# Side-chain swaps in a nanobody designed against a bacterial toxin

Target, a bacterial toxin or one domain of it: MTKLLRFTPAARADLAEIWDYTARNWDMDQADRYLDALHGICLSLAAGDTVSRPVDLRPGIRKARAGSHMAYVREGADTIDVIRILHQRQDVERHL

Starting nanobody: EVQLVESGGGLVQAGGSLRLSCVASGITLGNGRQAWYRQPPGNERDWVATINRWFELYADSVKGRFTVSRDNAKNTLYLQMNSLEPEDTATYYCWDAKHRIWGQGTLVTVSS

Predicted complex (target, then binder):
């Protein structure tokens, strides 16, 4: 069965920042469409239709590519909690 | 026919509160982007607040005093306005981004 998809306050703050950046650099319609696409990928994770990978040094956290971003999630028996949504370049660079 | 209808405006004393409603028909608000705008007498329409599936955003002039919310069971957008000031006097409009439609407006008058 599809797991319950939830977004933490931090993930919702990440989405607000992504929306604002996209709207400023392109337009609001594209920002809406991009967030819809990010949401669709998260729904696919909750349905078990998308591959996620473990995150080194963060037991219990998994990641999956979502457009130009990475979704970081905690997967429970009945839930998928999106913890963060960070730009793919940030994840690859890993400047800490 | 696609329609947004605002209500809940009226005369209120400074420091008071009002809750505005915007009922949609012919469309479903869902988790789309909707907004409240206001037009003070003799001025342009100013953005007040935005809601979508993920977050709410507010103009600096209303942060901490106004709250936008949505009840999808009633297909209704709300604006809770607290600590009202005379500068909040305006006709308030709701707007749906997907269909690019405006409501008819509801007048809010805040007396000193």

The site is mostly helical. It includes the target's nonpolar L15, A16, W19, M28 and L35, its polar or charged R12, D20, D32, D36 and H39, and F7 from a strand. The starting binder engages it through CDR2 residues R53, W54 and F55, while R33 in CDR1 and R100 in CDR3 form salt bridges. Numbering is sequential along each chain and follows no antibody scheme.

All structures and binding outcomes here are computed predictions, not measurements. Each design is built from, and compared with, the parent sequence, meaning the best one so far.

## F55→L

The binder's F55 lies against target L15, A16, W19 and L35. The prediction is that F55→L weakens binding. The variant has no reliable placement on the target. Leucine keeps the hydrophobic character, so shape may matter, but there are no contacts to confirm this.

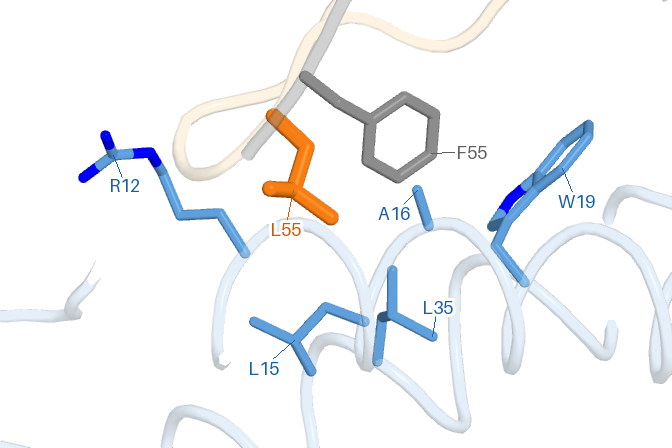
Close-up of F55→L near target L15, A16, W19 and L35, with the old side chain gray, the new one orange and target residues blue. These views use one predicted model apiece and draw its polar contacts as dashes; the description keeps to bonds found in a majority of the models.

## R33→Y + F55→Y + E56→D

The binder's R33 rests on target W19 and M28 and pairs with D32. F55 covers the nonpolar patch, and E56 has no lasting contact. With these swaps, the modelled complex seems more loosely bound. Its geometry is uncertain. Losing a salt bridge or putting a hydroxyl on a nonpolar surface could each be costly, but the effects cannot be separated.

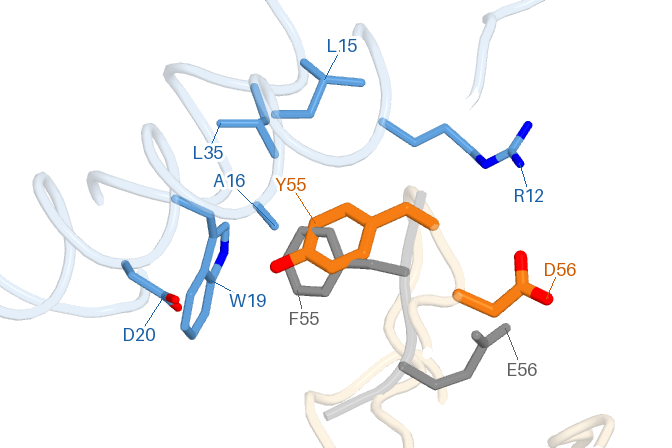
F55→Y and E56→D near target L15, A16, W19, D20 and L35.

## F55→V

This swap puts a small, branched side chain where the binder's F55 meets target L15, A16, W19 and L35. After F55→V, predicted binding stays about as before. Valine keeps A16 and W19 but loses both leucines. An aromatic ring is apparently dispensable here, though the contacts do not explain why valine is tolerated when leucine is not. The parent sequence is kept.

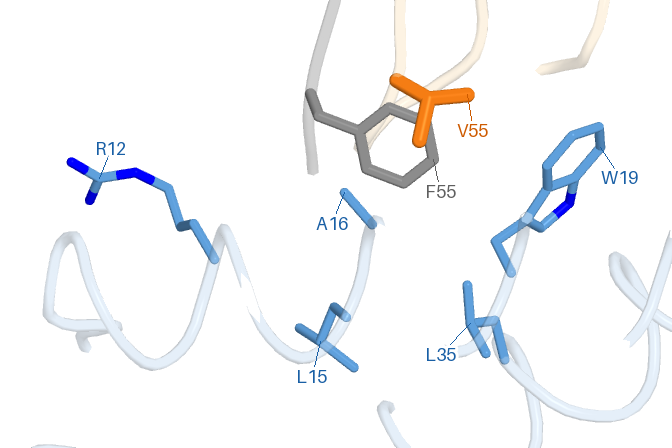
F55→V near target L15, A16, W19 and L35.

## W54→A

The binder's W54 touches target F7, L15, L35 and H39 and makes a backbone hydrogen bond with R12. The W54→A variant looks like a worse binder than the parent sequence in the model. No dependable binding mode emerges. A methyl group probably cannot fill the space that the indole occupies among these side chains.

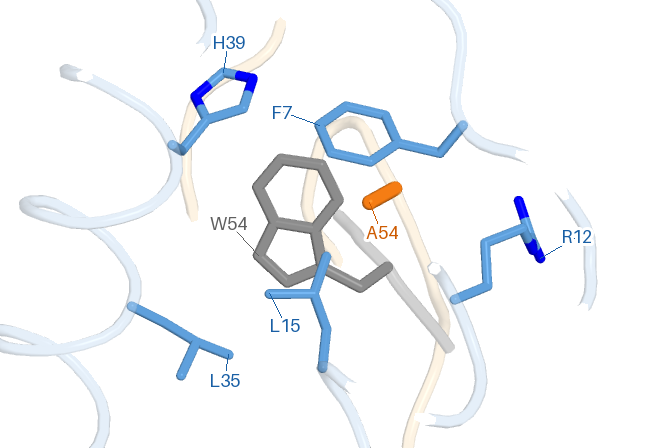
W54→A near target F7, R12, L15, L35 and H39.

## E56→K

This swap reverses the charge at binder position 56, a CDR2 residue with no persistent target contact. If tested, E56→K is predicted to come out ahead of the parent sequence. Lysine makes no persistent contact either, so the interface does not explain the gain. The swap is carried forward.

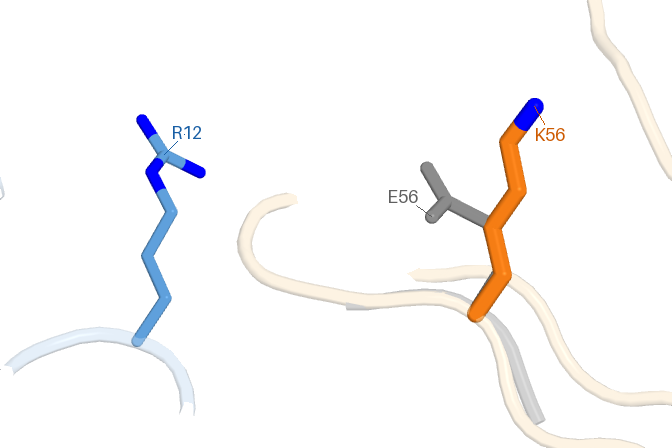
E56→K with target R12.

## R33→W + W54→Q + F55→L

In the parent sequence, binder R33 touches target W19 and M28 and pairs with D32, while W54 and F55 cover the surface around L15 and L35. The expectation is that these swaps weaken binding.

The nanobody shifts. Its W33 meets target W19, D32 and L35 and hydrogen-bonds to D36. Q54 has only a hydrogen bond to H39, and L55 moves onto F7, L15 and H39. Binder Y37 gains target M28 and binder W47 gains A16 and W19, while R53 loses R12 and H39. The new contacts seem not to make up for the original arrangement.

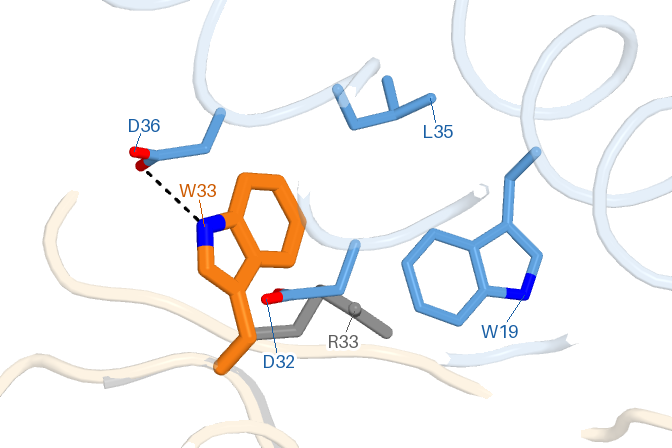
R33→W near target W19, D32, L35 and D36, with the old binder laid onto the new pose.

## N31→D + L57→K + H99→N

Binder L57 in CDR2 touches target W19, whereas N31 in CDR1 and H99 in CDR3 have no regular partners. With these swaps, the computed complex seems more tightly bound.

K57 lies along target A16 and W19 and forms a salt bridge with D20, while D31 and N99 remain uninvolved. The binder's framework W47 gains target M28, and its R33 loses W19 and M28. Lysine plausibly suits this spot, with its carbon chain on nonpolar surface and its amine beside an acid, but its share is not isolated. All three swaps are carried forward.

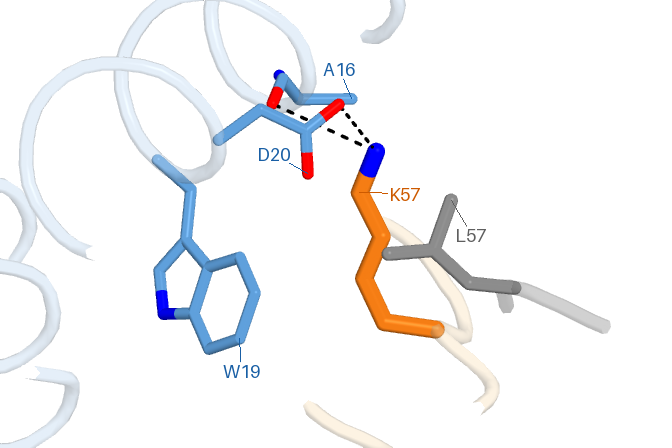
L57→K near target A16, W19 and D20.

## N52→G + F55→I + R100→L

Binder N52 only grazes target L35, and R100 only grazes D29, while F55 sits on the nonpolar patch. Owing to these swaps, the complex is predicted to weaken sharply. The model cannot place the binder with confidence. Glycine may loosen CDR2, or isoleucine may fit poorly, but no single swap can be blamed.

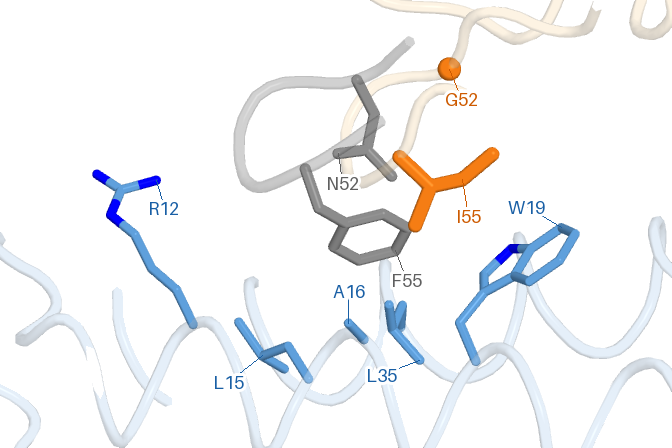
F55→I and N52→G near target L15, A16, W19 and L35.

## F55→Y + K57→L + R100→G

Binder F55 and K57 share target A16 and W19, K57 also pairs with D20, and R100 brushes D29. This variant is predicted to be a much worse binder than the parent sequence. It settles into no clear position. Leucine cannot keep the D20 salt bridge, a possible cause alongside the added hydroxyl at 55 and the lost arginine.

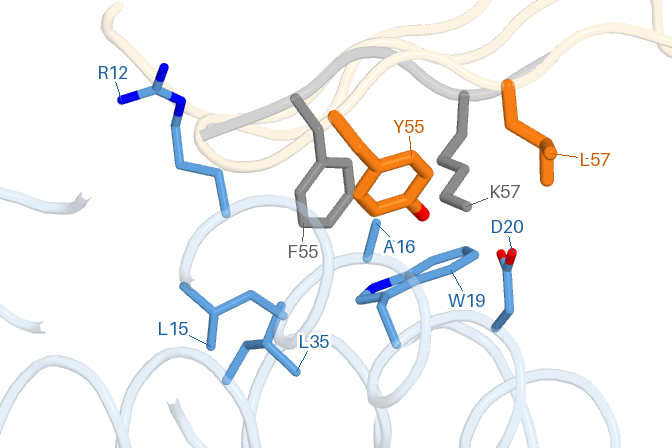
F55→Y and K57→L near target L15, A16, W19, D20 and L35.

## A97→S

This swap adds a hydroxyl to binder A97, a CDR3 residue without a stable target contact. In a test, A97→S is expected to come out far ahead of the parent sequence. Serine has no stable target contact either. An effect on loop conformation is conceivable, but the contacts leave the gain unexplained. S97 joins the parent sequence.

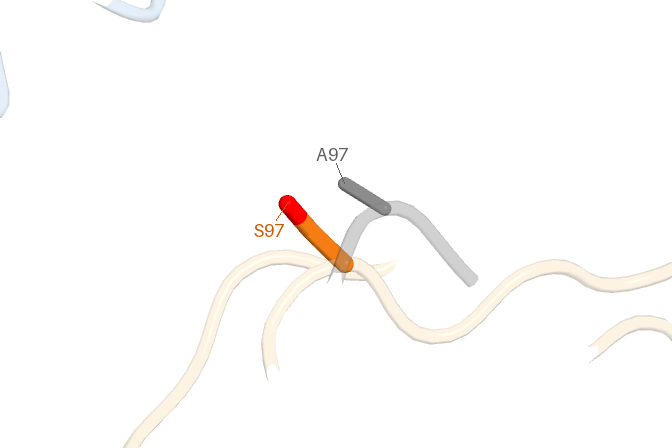
A97→S, with no target residue close enough to be drawn.

## W54→H + K56→E + N99→H

Binder W54 now touches target F7, R12, L15, L35 and H39, while K56 and N99 have no steady partners. The prediction is that these swaps greatly weaken binding. H54 keeps F7, R12 and L15 and hydrogen-bonds to H39, but loses L35. E56 and H99 remain without partners. The smaller, more polar ring is a likely cause, although this design does not isolate it.

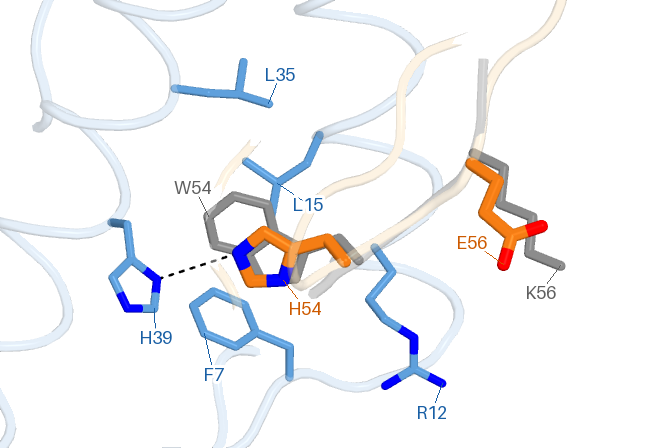
W54→H and K56→E near target F7, R12, L15, L35 and H39.

## W54→L + F55→T + K57→F

Binder W54 and F55 cover the target's nonpolar surface. K57 touches A16 and W19, hydrogen-bonds to the A16 backbone and pairs with D20. With these swaps, the modelled complex seems far more loosely bound. No trustworthy arrangement is found. Shrinking two neighboring aromatics while removing the lysine's amine probably gives up too much at once.

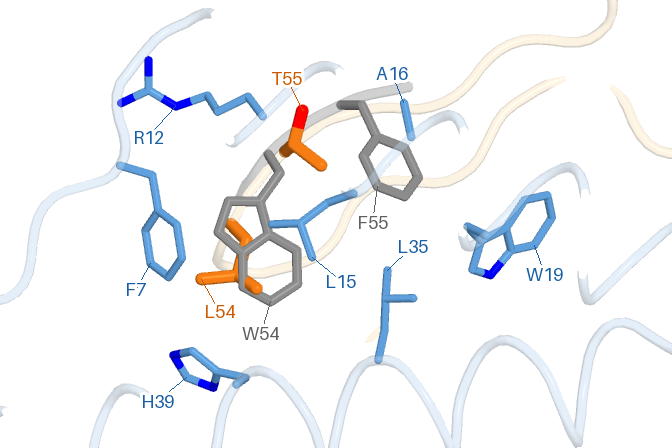
W54→L and F55→T near target F7, L15, A16, W19, L35 and H39.

## R53→L + F55→L + K57→M

Binder R53 leans on target H39, F55 lies on the nonpolar patch, and K57 bonds to A16 and D20. Owing to these swaps, predicted binding drops steeply. The binder's position is unresolved. Methionine has roughly lysine's length but cannot form its salt bridge. F55→L was already unfavorable alone, however, so the loss cannot be assigned to position 57.

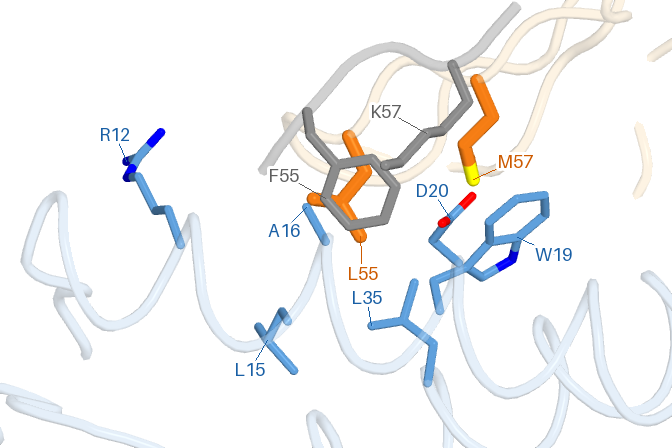
F55→L and K57→M near target L15, A16, W19, D20 and L35.

## W54→F

This swap puts a phenyl ring in place of the binder's indole, which touches target F7, R12, L15, L35 and H39. In the model, the W54→F variant looks like neither a better nor a worse binder than the parent sequence. F54 keeps every partner except R12, suggesting that a large, nonpolar ring is sufficient. The parent sequence retains W54.

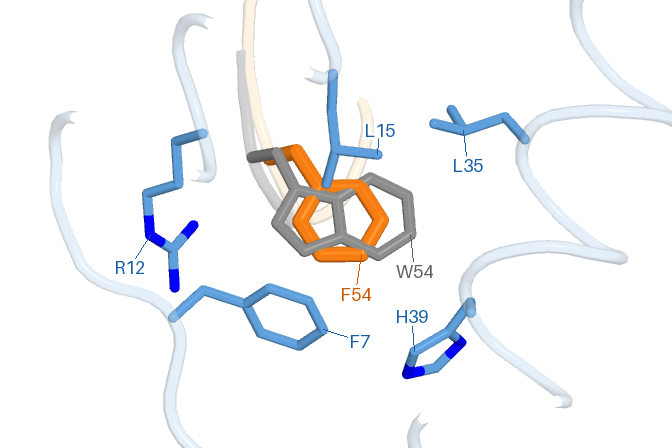
W54→F near target F7, R12, L15, L35 and H39.

## W54→H

Histidine now replaces binder W54, against the same target residues, with no accompanying swap. If tested, W54→H is expected to come out far behind the parent sequence. H54 touches target F7 and L15 and hydrogen-bonds to H39, but loses R12 and L35. Binder S97 gains a hydrogen bond to target D32. These polar bonds apparently cannot replace nonpolar coverage, and this swap alone could account for the earlier loss with W54→H + K56→E + N99→H.

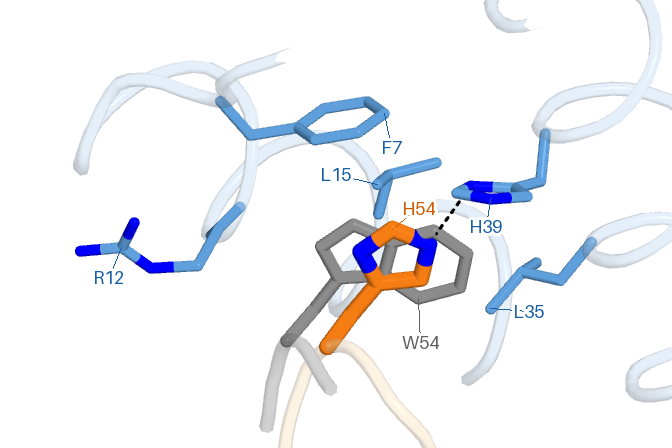
W54→H near target F7, R12, L15, L35 and H39.

## R33→Y + R53→L + F55→Y

Binder R33 now forms salt bridges with target D32 and D36, R53 rests on H39, and F55 covers L15, A16, W19 and L35. The expectation is that these swaps greatly weaken binding.

The nanobody is displaced. Its Y33 touches target M28, D29 and D32 and hydrogen-bonds to D29, L53 only skims R12 and H39, and Y55 keeps just A16 and W19. Binder T50 gains target M28, and R100 pairs with D29. Binder W47 loses target W19, and K57 loses its packing against A16 and W19. The lost R33 salt bridges and disturbed packing probably both contribute.

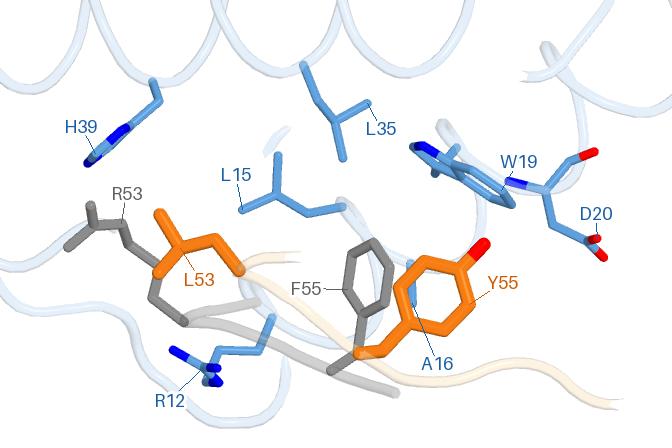
F55→Y and R53→L near target R12, L15, A16, W19, L35 and H39.

## W54→L

An aliphatic side chain replaces binder W54, which reaches from target F7, R12 and L15 to L35 and H39. With W54→L, the computed complex seems far more loosely bound. Leucine reaches only F7 and L15. Binder K57 loses its packing against target A16 and its D20 salt bridge, though it touches D20. Binder T50 gains target W19, and S97 hydrogen-bonds to D32. Hydrophobicity alone appears insufficient without the breadth of a ring.

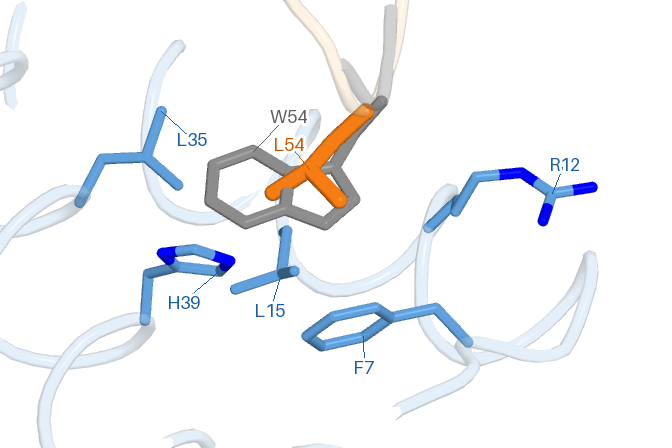
W54→L near target F7, R12, L15, L35 and H39.

## K56→E

This swap restores the starting glutamate at binder position 56, where lysine has no lasting target contact. After K56→E, predicted binding stays about as before. Glutamate also lacks a partner. The earlier advantage of lysine may therefore depend on the surrounding sequence, and the contacts do not show why. The parent sequence keeps K56.

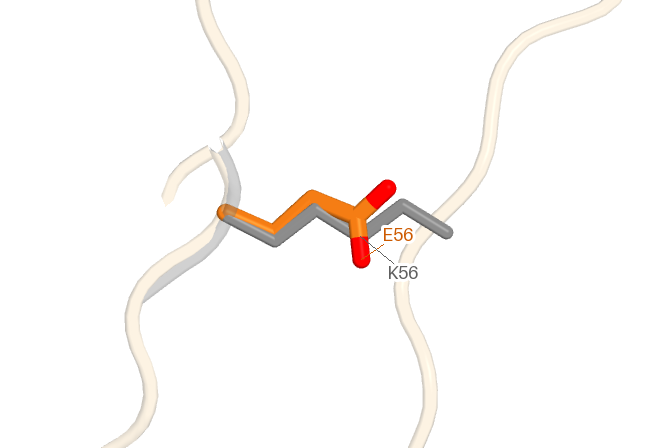
K56→E, with no target residue close enough to be drawn.

## Final design

The best design overall is the one produced by A97→S: EVQLVESGGGLVQAGGSLRLSCVASGITLGDGRQAWYRQPPGNERDWVATINRWFKKYADSVKGRFTVSRDNAKNTLYLQMNSLEPEDTATYYCWDSKNRIWGQGTLVTVSS

It carries N31→D + E56→K + L57→K + A97→S + H99→N. It is predicted to bind far better than the starting nanobody, and its interface is modelled with confidence.

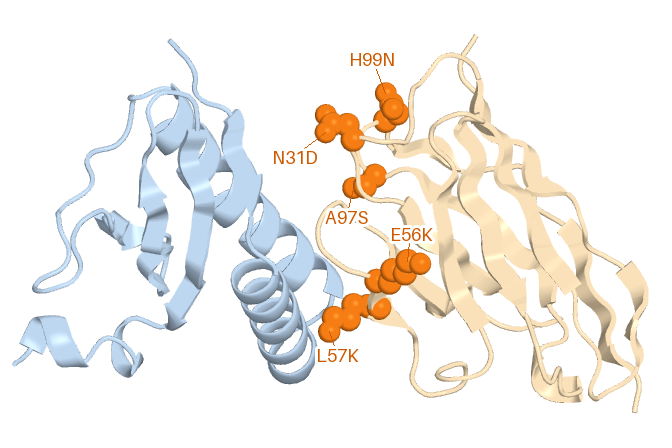
The whole final complex, with the target pale blue, the binder pale orange and side chains that differ from the start as orange spheres.

## What this target wants from a binder

The predictions favor a large, nonpolar aromatic at binder position 54, spanning target F7, L15, L35 and H39. Tryptophan and phenylalanine serve about equally. At 55 they favor phenylalanine against target L15, A16, W19 and L35, with valine tolerated in the starting sequence.

Around this core, the favored design has basic residues facing the target's acids. Binder K57 lies along target A16 and W19 and pairs with D20, and binder R33 pairs with D32 and D36. Binder R53 rests on target H39, and framework W47 covers W19 and M28. Support for these positions is less direct, because none was changed alone. Serine is strongly favored over alanine at binder position 97 despite having no steady contact, while the preference for lysine at 56 is inconsistent.

The predictions argue against alanine, leucine or histidine at 54, and against leucine at 55. Every combination that placed tyrosine at 55, or removed R33, R53 or K57, also lowered predicted binding. New hydrogen bonds did not rescue any design that gave up the large aromatic at 54.